Nanobody mutations at the surface of MraZ

The starting nanobody covered a surface of the Flavobacteriales transcriptional regulator MraZ made up of a helical stretch with exposed hydrophobic side chains, an acidic strand near the N terminus and an acidic loop near the C terminus. All structures and binding outcomes here were predicted computationally, and none was measured in an experiment.

Target sequence: MAGLVGEFEVRLDSKGRFLFPSGLRKQLAPTAQRDFMLNKGFEDCLTLYPIMDWEKMSERLSKMNLFKPKNRMFYRLFHQGAKQVALDNAGRVLIPTAHAERIGLGQEVMLIAYNDRVEIWDKSKYFSMIEENITDFADLANEVMGDLDEPKE

Starting nanobody: QVQLQESGGGLVQPGGSLRLSCAASGRISYIYLMSWFRQAPGKEREFVAVAGKIKGKTFYADSVQGRFTVSRDDAKNTVYLQMNSLKPEDTAVYYCAILARVLQRPSYLYWGQGTQVTVSS

Predicted starting complex, target first:
């Protein structure tokens, strides 16, 4: 399956729903277009997985050597607070209040799609994070020239 | 597609000043960072300066700190590099580069074609 890609600005309505971008929806497999698993990301964001990608990841994690304490902790944290969400008839996703509050999510939201997931960030926090890591930009551009460049088609 | 056009390069004497500008055009949704790099003959391209938008944060290579000033005019999608107290070692092709998002695509670093700066006696 080709990985998800793109960055999308969306706005939450008064009930905490956003319209799932059509450009992102078109990238989903037909069987996985309506159901997602939402959890807290490891960064100051939420992570939204198409349900089939979540199930594949969860199956892979269940095969870890759980006699190792670090693996058990990771497994618990990966599943803790996970909540299935779905598109409604108008193509919107509800972000539960508890998840939104945990990352300080305002009405302006950035969706960052890559691989098997979509990260959900508060827009101003996302923009600020890039500027606060401005020295990382300088170092990355010097050390790994081309990694940030638009891929050639 | 994003297009970057640098201008303001040229020949200048040591101790002189130049101001480079770079205008970005195309279907740009947001420009996070606007920056300058340079490449002297026989050397690798190196970072010079970068400016953010929201907080206006700037960062400079040690070799130009205190002599160069980066600034942005976001209404014109333009970045400037004011170069003062120029030295022969500042001789290089200067490249504009922006970290930007085109509508719904991933953010990428887009590069200009470069403008020559020559500092010689």
């Amino acid at each position: 399956m080709a990985g998800l890609v793109g960055e999308f600005e969306v706005r939450l309505d008064s009930k905490g729903r956003f319209l799932f971008p059509s450009g992102l929806r078109k990238q989903l497999a037909p069987t996985a277009q309506r159901d997602f698993m939402l959890n807290k990301g490891f960064e100051d964001c939420l992570t939204l997985y198409p349900i089939m990608d979540w199930e594949k990841m969860s199956e892979r994690l269940s095969k870890m050597n759980l006699f190792k304490p670090k693996n058990r902790m990771f497994y618990r944290l990966f599943h803790q607070g996970a909540k299935q969400v779905a598109l409604d008839n108008a193509g919107r996703v509800l972000i539960p209040t508890a998840h939104a509050e945990r990352i300080g999510l305002g009405q302006e939201v950035m969706l960052i799609a890559y691989n098997d997931r979509v990260e959900i960030w508060d827009k101003s926090k996302y923009f600020s994070m890039i500027e606060e890591n401005i020295t990382d930009f300088a170092d990355l551009a010097n050390e790994v020239m081309g990694d940030l460049d638009e891929p050639k088609e | 597609q994003v297009q970057l056009q640098e201008s303001g390069g040229g020949l200048v004497q040591p101790g002189g000043s130049l101001r480079l500008s770079c205008a970005a055009s195309g279907r740009i949704s947001y420009i996070y960072l606007m920056s300058w790099f340079r490449q002297a003959p026989g050397k690798e391209r190196e970072f010079v300066a970068v400016a953010g938008k929201i907080k206006g944060k700037t960062f400079y290579a040690d070799s130009v700190q205190g002599r160069f000033t980066v600034s942005r005019d976001d209404a014109k999608n333009t970045v400037y590099l004011q170069m003062n107290s120029l030295k022969p070692e500042d001789t290089a092709v200067y490249y504009c580069a922006i970290l930007a998002r085109v509508l719904q695509r991933p953010s990428y670093l887009y590069w200009g074609q470069g403008t020559q700066v020559t500092v010689s006696s």

Numbering runs sequentially along each chain, without an antibody scheme. The nanobody's CDR1 and CDR2 lay against the target helices, with the CDR2 backbone hydrogen bonded to the target's Glu131, while CDR3 reached the strand and loop. Each design below mutated the nanobody and was compared with the working design, the best found up to that point.

1. L33A, Q104G and Y108N together ranked far worse than the start, and no reliable pose emerged. Leu33 in CDR1 had rested on the target's Ile130, Ile134 and Phe137. In CDR3, Gln104 had met the target strand and Tyr108 the loop. Shrinking all three probably removed too much contact surface, though their shares could not be separated.

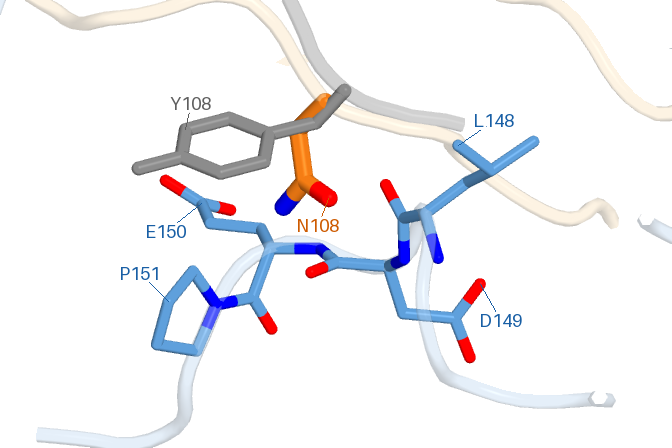
Y108N overlaid on the earlier pose near target Leu148 to Pro151, with the old side chain gray, the new one orange and target residues blue. The close-ups each come from a single predicted structure, whose polar contacts are dashed; the text goes by what most predictions agree on, which may be fewer bonds.

2. The combination Y30V, G52R and K53N was predicted to diminish binding sharply, leaving the nanobody's placement uncertain. Tyr30 in CDR1 had contacted the target's Phe127. In CDR2, Gly52 had grazed target Glu131 and Ile134, and the Lys53 backbone had bonded to Glu131. An arginine may not have fitted where glycine sat so near the helix.

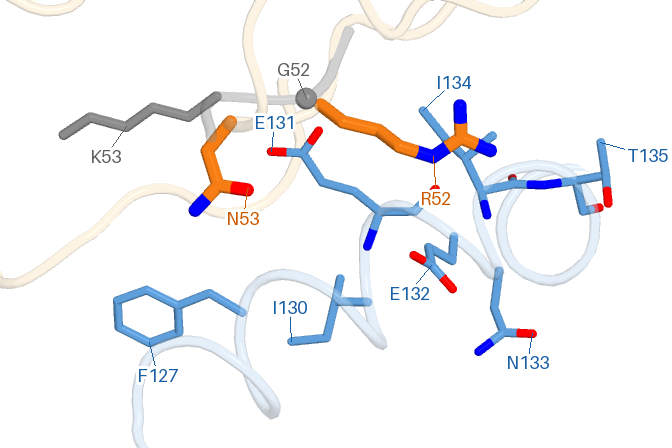
G52R and K53N overlaid on the earlier pose near target Glu131 and Ile134.

3. With Y30L, L99H and Y108S, the design ranked much lower and could not be docked with confidence. It gave up the rings that had met the target's Phe127 and Asp149 to Pro151, and put a polar side chain at CDR3 position 99, near target Ile130. Any of these could have contributed.

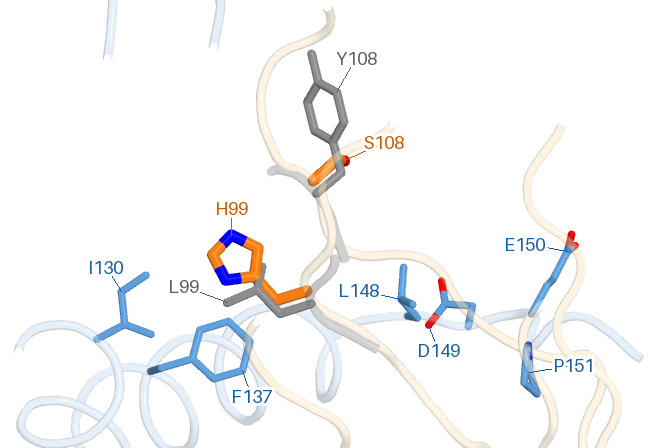
Y108S and L99H with target Ile130, Phe137 and Leu148 to Pro151.

4. Y32R alone was predicted to destabilize the complex severely, and the pose became unreliable. Tyr32 in CDR1 had nestled against the target's Tyr126, Phe127 and Ile130. This largely nonpolar patch apparently suited an aromatic ring much better than a flexible, charged chain.

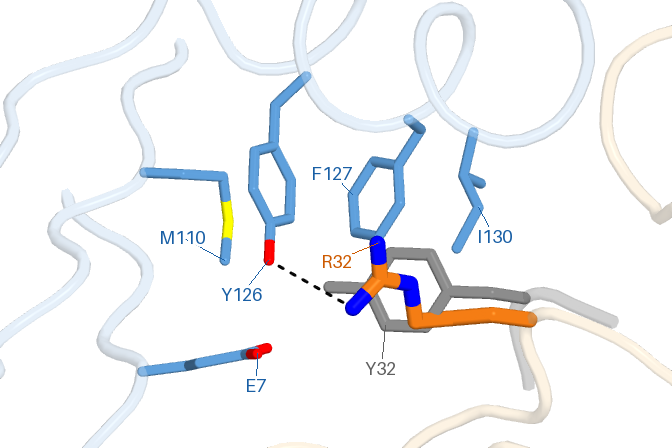
Y32R with target Tyr126, Phe127 and Ile130.

5. K55L was predicted to boost binding and became the working design. Lys55 in CDR2 had formed a salt bridge with the target's Glu132. Leucine gave that up but lay against target Ser128 and Glu131, keeping the backbone bond to Glu131, to which the nanobody's Lys57 added another. Close packing on the helix may have been worth more than an exposed ion pair.

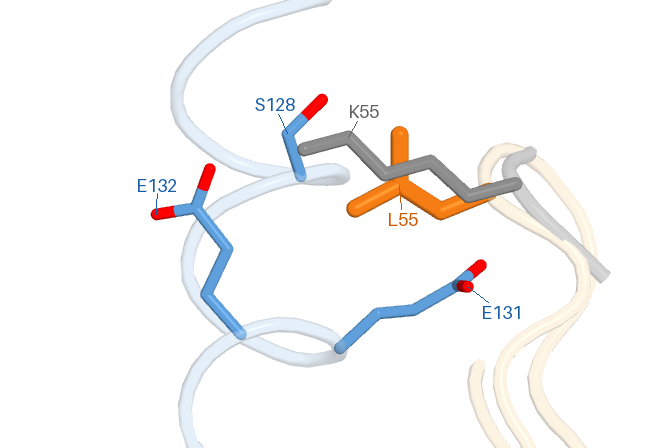
K55L with target Ser128, Glu131 and Glu132.

6. Adding Y30F, L33F and G56K gave a far lower rank and no dependable pose. The mutations removed a hydroxyl near the target's Phe127, enlarged the side chain facing its Ile130 and Ile134, and replaced a glycine whose backbone had bonded to its Glu131. Lysine may have strained that CDR2 turn, but it was not tested alone.

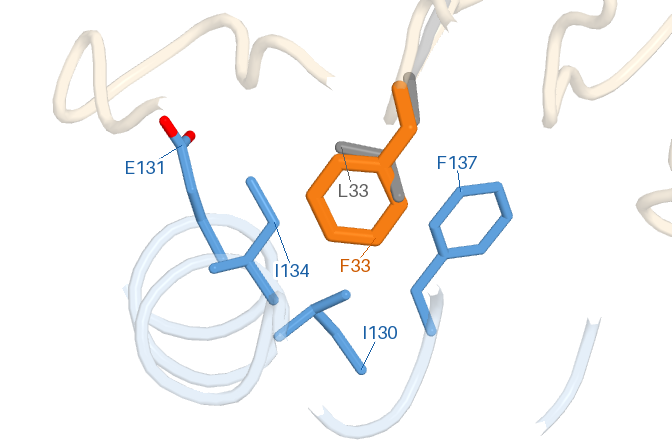
L33F with target Ile130, Glu131, Ile134 and Phe137.

7. Y30F, K53F and L55K were together predicted to diminish binding greatly, and the pose was unresolved. Restoring Lys55 undid the earlier gain, while Phe53 put a bulky ring in the loop holding the target's Glu131. Since the start had tolerated Lys55, the mutations at 30 or 53 probably contributed.

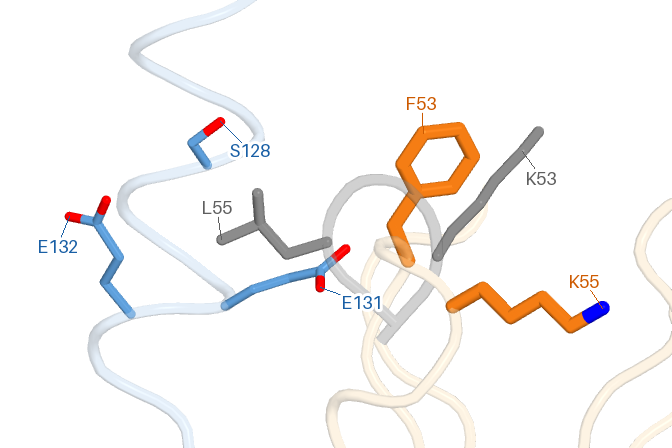
K53F and L55K overlaid on the earlier pose near target Ser128, Glu131 and Glu132.

8. On its own, Y108N ranked worse. Tyrosine had spanned the target's Asp149, Glu150 and Pro151, whereas asparagine made no lasting contact. The nanobody also lost the salt bridge from Arg105 to target Glu150 and the backbone bond from Leu109 to target Leu148. The ring therefore seemed to hold the target loop against CDR3.

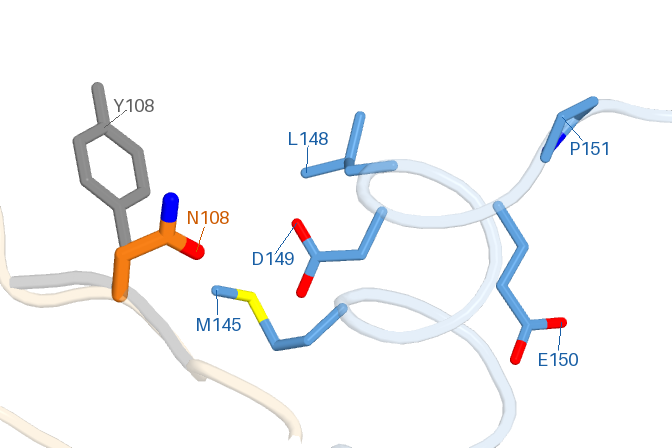
Y108N with target Met145 and Leu148 to Pro151.

9. Q104E left the rank essentially unchanged and was not kept. Like glutamine, glutamate touched the target's Phe8 and paired its backbone with that of Glu7. A main-chain bond needs no particular side-chain charge, which may explain the tolerance.

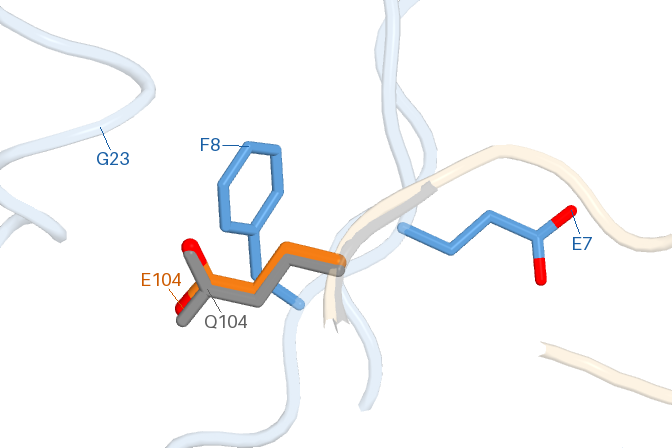
Q104E with target Glu7, Phe8 and Gly23.

10. L33F, I54Y and Q104E were jointly predicted to stabilize the complex, and all three entered the working design. Phe33 kept leucine's hydrophobic partners and also reached the target's Glu131. Tyr54 in CDR2 retained contact with target Phe127, extended to Ser124 and Ser128, and hydrogen bonded to Ser124. Glu104 kept the same contacts and had been neutral alone, so the gain plausibly came from one or both rings covering more of the helix.

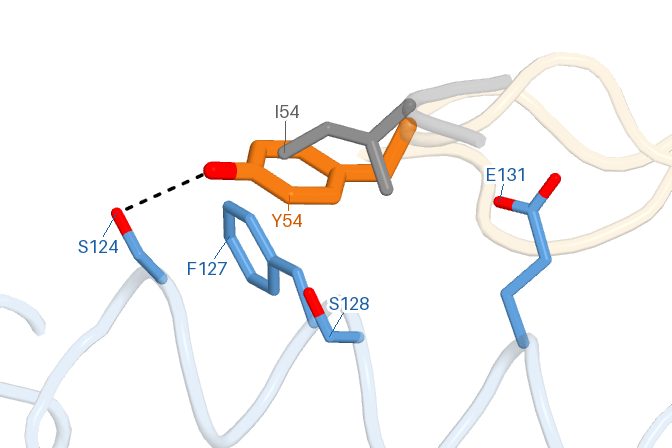
I54Y with target Ser124, Phe127, Ser128 and Glu131.

11. The set Y32D, G52D and Y110T ranked far lower, with no trustworthy pose. Asp32 replaced the ring on the target's nonpolar patch, Asp52 brought negative charge near its Glu131, and Thr110 in CDR3 removed a ring that had met its Glu150. Lost packing and charge repulsion were both plausible causes.

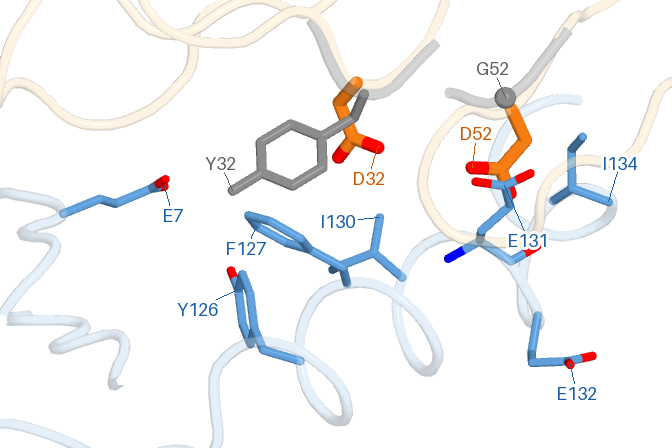
Y32D and G52D overlaid on the earlier pose near target Tyr126, Phe127, Ile130 and Glu131.

12. F59L, S107H and L109I ranked higher and were carried forward together. In CDR3, His107 preserved serine's hydrogen bonds to the target's Glu7 and added packing against it. Ile109 kept its hold on target Phe137 and Leu148 and also reached Ala141 and Asp149. Leu59 in CDR2 retained target Ile134 but lost Thr135 and Ala138, while framework Arg45 replaced Phe47 in bonding to target Asn142. A closer CDR3 fit may have outweighed the losses, although no mutation was isolated.

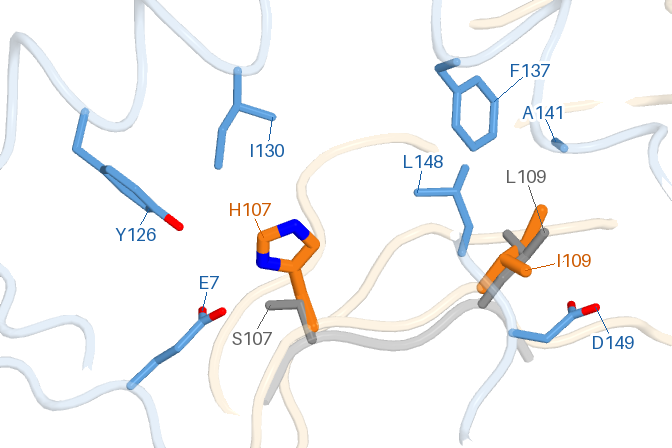
L109I and S107H with target Glu7, Phe137, Ala141, Leu148 and Asp149.

13. L55F was predicted to diminish binding and was dropped. Phenylalanine made the same contacts as leucine with the target's Ser128 and Glu131, so local contacts did not explain the result. Farther away, the nanobody's Ile109 lost its packing and backbone bond with target Leu148, perhaps through a shift in the pose.

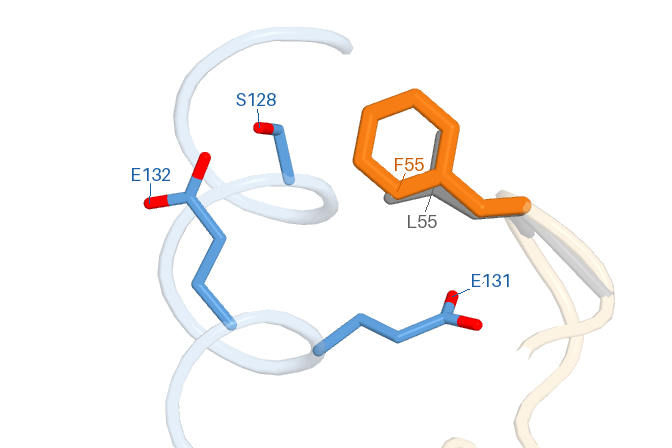
L55F with target Ser128, Glu131 and Glu132.

14. The design carrying F33Y, T58S and L59A ranked worse. Tyr33 kept the ring's contacts and added a hydrogen bond to the target's Ile130 backbone. However, the smaller Ser58 and Ala59 in CDR2 no longer reached target Ile134, and the nanobody's Lys53 lost its bond to target Glu131. The new bond apparently did not compensate.

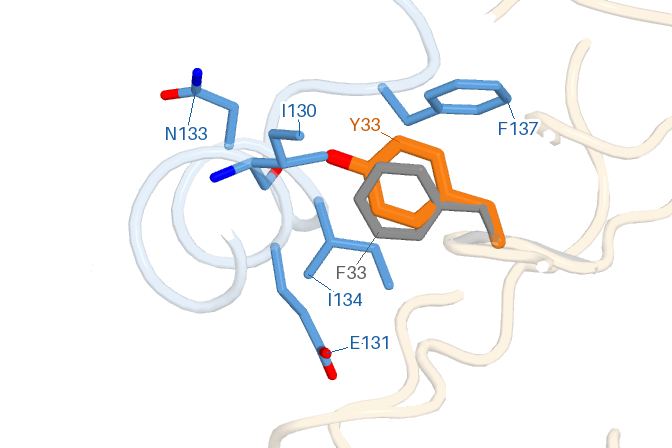
F33Y with target Ile130, Glu131, Ile134 and Phe137.

15. L55T, L99F and E104R were predicted to destabilize the complex greatly, leaving its geometry in doubt. Threonine shortened the side chain against the target's Ser128 and Glu131, phenylalanine added bulk beside its Phe137 and Leu148, and arginine reversed the charge next to its strand. The cause could not be assigned to one position.

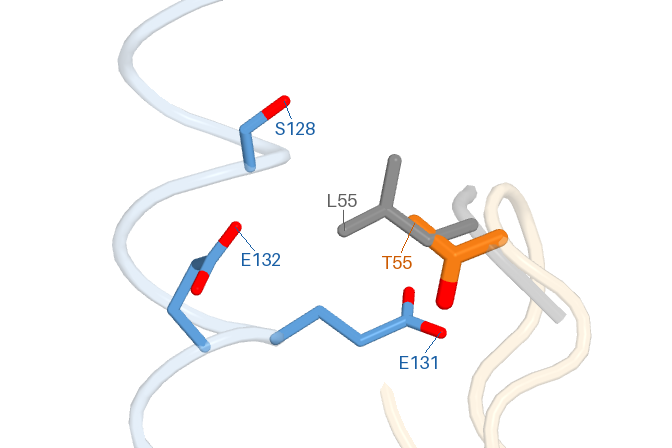
L55T overlaid on the earlier pose near target Ser128, Glu131 and Glu132.

16. A much worse rank followed F33I, K53S and P106G. Ile33 no longer reached the target's Ile130 or Glu131, although Ser53 kept the backbone bond to Glu131. Gly106 in CDR3 lost proline's contacts with target Val5 and Gly6, and the backbone pairing with target Glu7 moved from the nanobody's Glu104 to Arg105. Reduced helix coverage and a looser CDR3 were likely contributors.

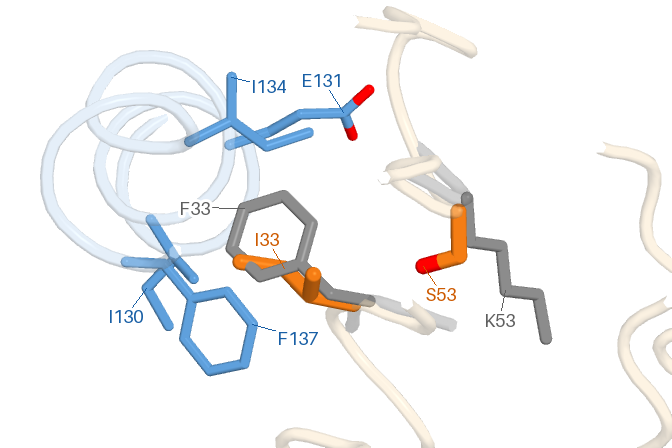
F33I and K53S with target Ile130, Glu131, Ile134 and Phe137.

17. R105A made no appreciable difference to predicted binding and was not adopted. Alanine lost the salt bridge from CDR3 to the target's Glu150 and only brushed its Gly6 and Glu7, suggesting that this ion pair contributed little.

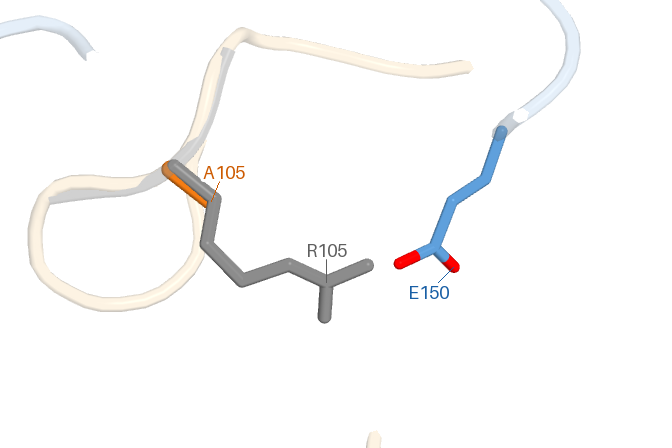
R105A with target Glu150.

18. Y32E ranked far lower. Glutamate kept contact with the target's Ile130 but lost Tyr126 and Phe127, and it sat near the like charge of target Glu131. Arginine had also fared very poorly here, so loss of the ring was the likely common cause, with repulsion an added cost.

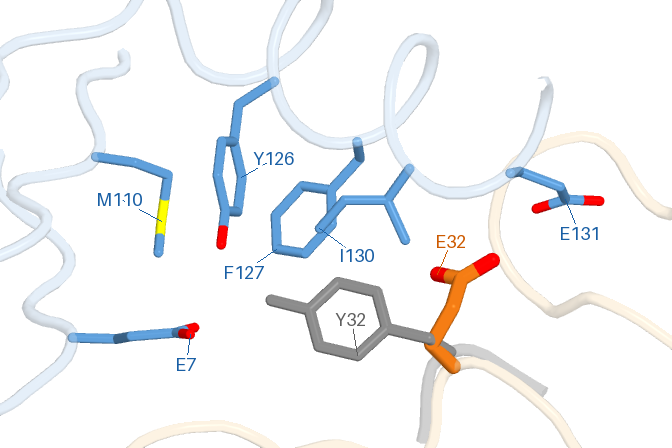
Y32E with target Tyr126, Phe127, Ile130 and Glu131.

Design 12 was the best overall, ranking far above the start with a confidently predicted interface. It carried L33F, I54Y, K55L, F59L, Q104E, S107H and L109I.

Final nanobody: QVQLQESGGGLVQPGGSLRLSCAASGRISYIYFMSWFRQAPGKEREFVAVAGKYLGKTLYADSVQGRFTVSRDDAKNTVYLQMNSLKPEDTAVYYCAILARVLERPHYIYWGQGTQVTVSS

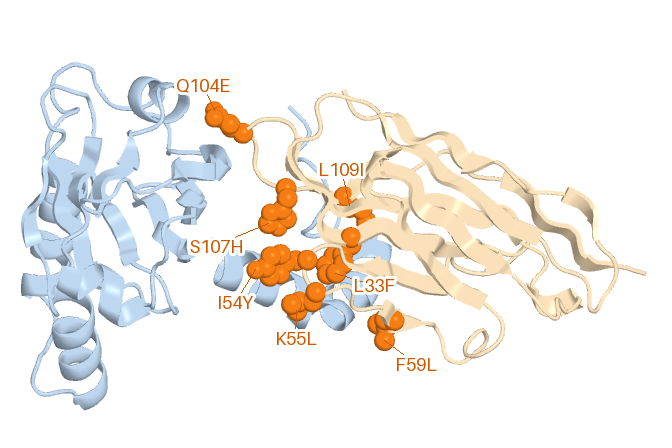
The final complex, with the target pale blue, the nanobody pale orange and side chains that differ from the start as orange spheres.

Overall, the predictions favored broad, mostly hydrophobic coverage of the target helices. The clearest need was for the nanobody's Tyr32 against target Tyr126, Phe127 and Ile130. Leucine was preferred to lysine or phenylalanine at nanobody position 55, in a CDR2 turn whose backbone held target Glu131. The rings of Phe33 and Tyr54 extended this coverage, though they were adopted together. In CDR3, the predictions favored the ring of Tyr108 against the target loop and, as part of a combination, Ile109 against target Phe137 and Leu148 with His107 against target Glu7.

The changes to avoid were a charge of either sign at nanobody position 32 and a small polar residue at 108. Replacing Gly52, Gly56 or Pro106 also appeared risky, but was tried only alongside other mutations. Although the target surface was acidic, the salt bridges from nanobody positions 55 and 105 were dispensable, and the predictions favored close packing and preserved backbone hydrogen bonds over those charge pairs.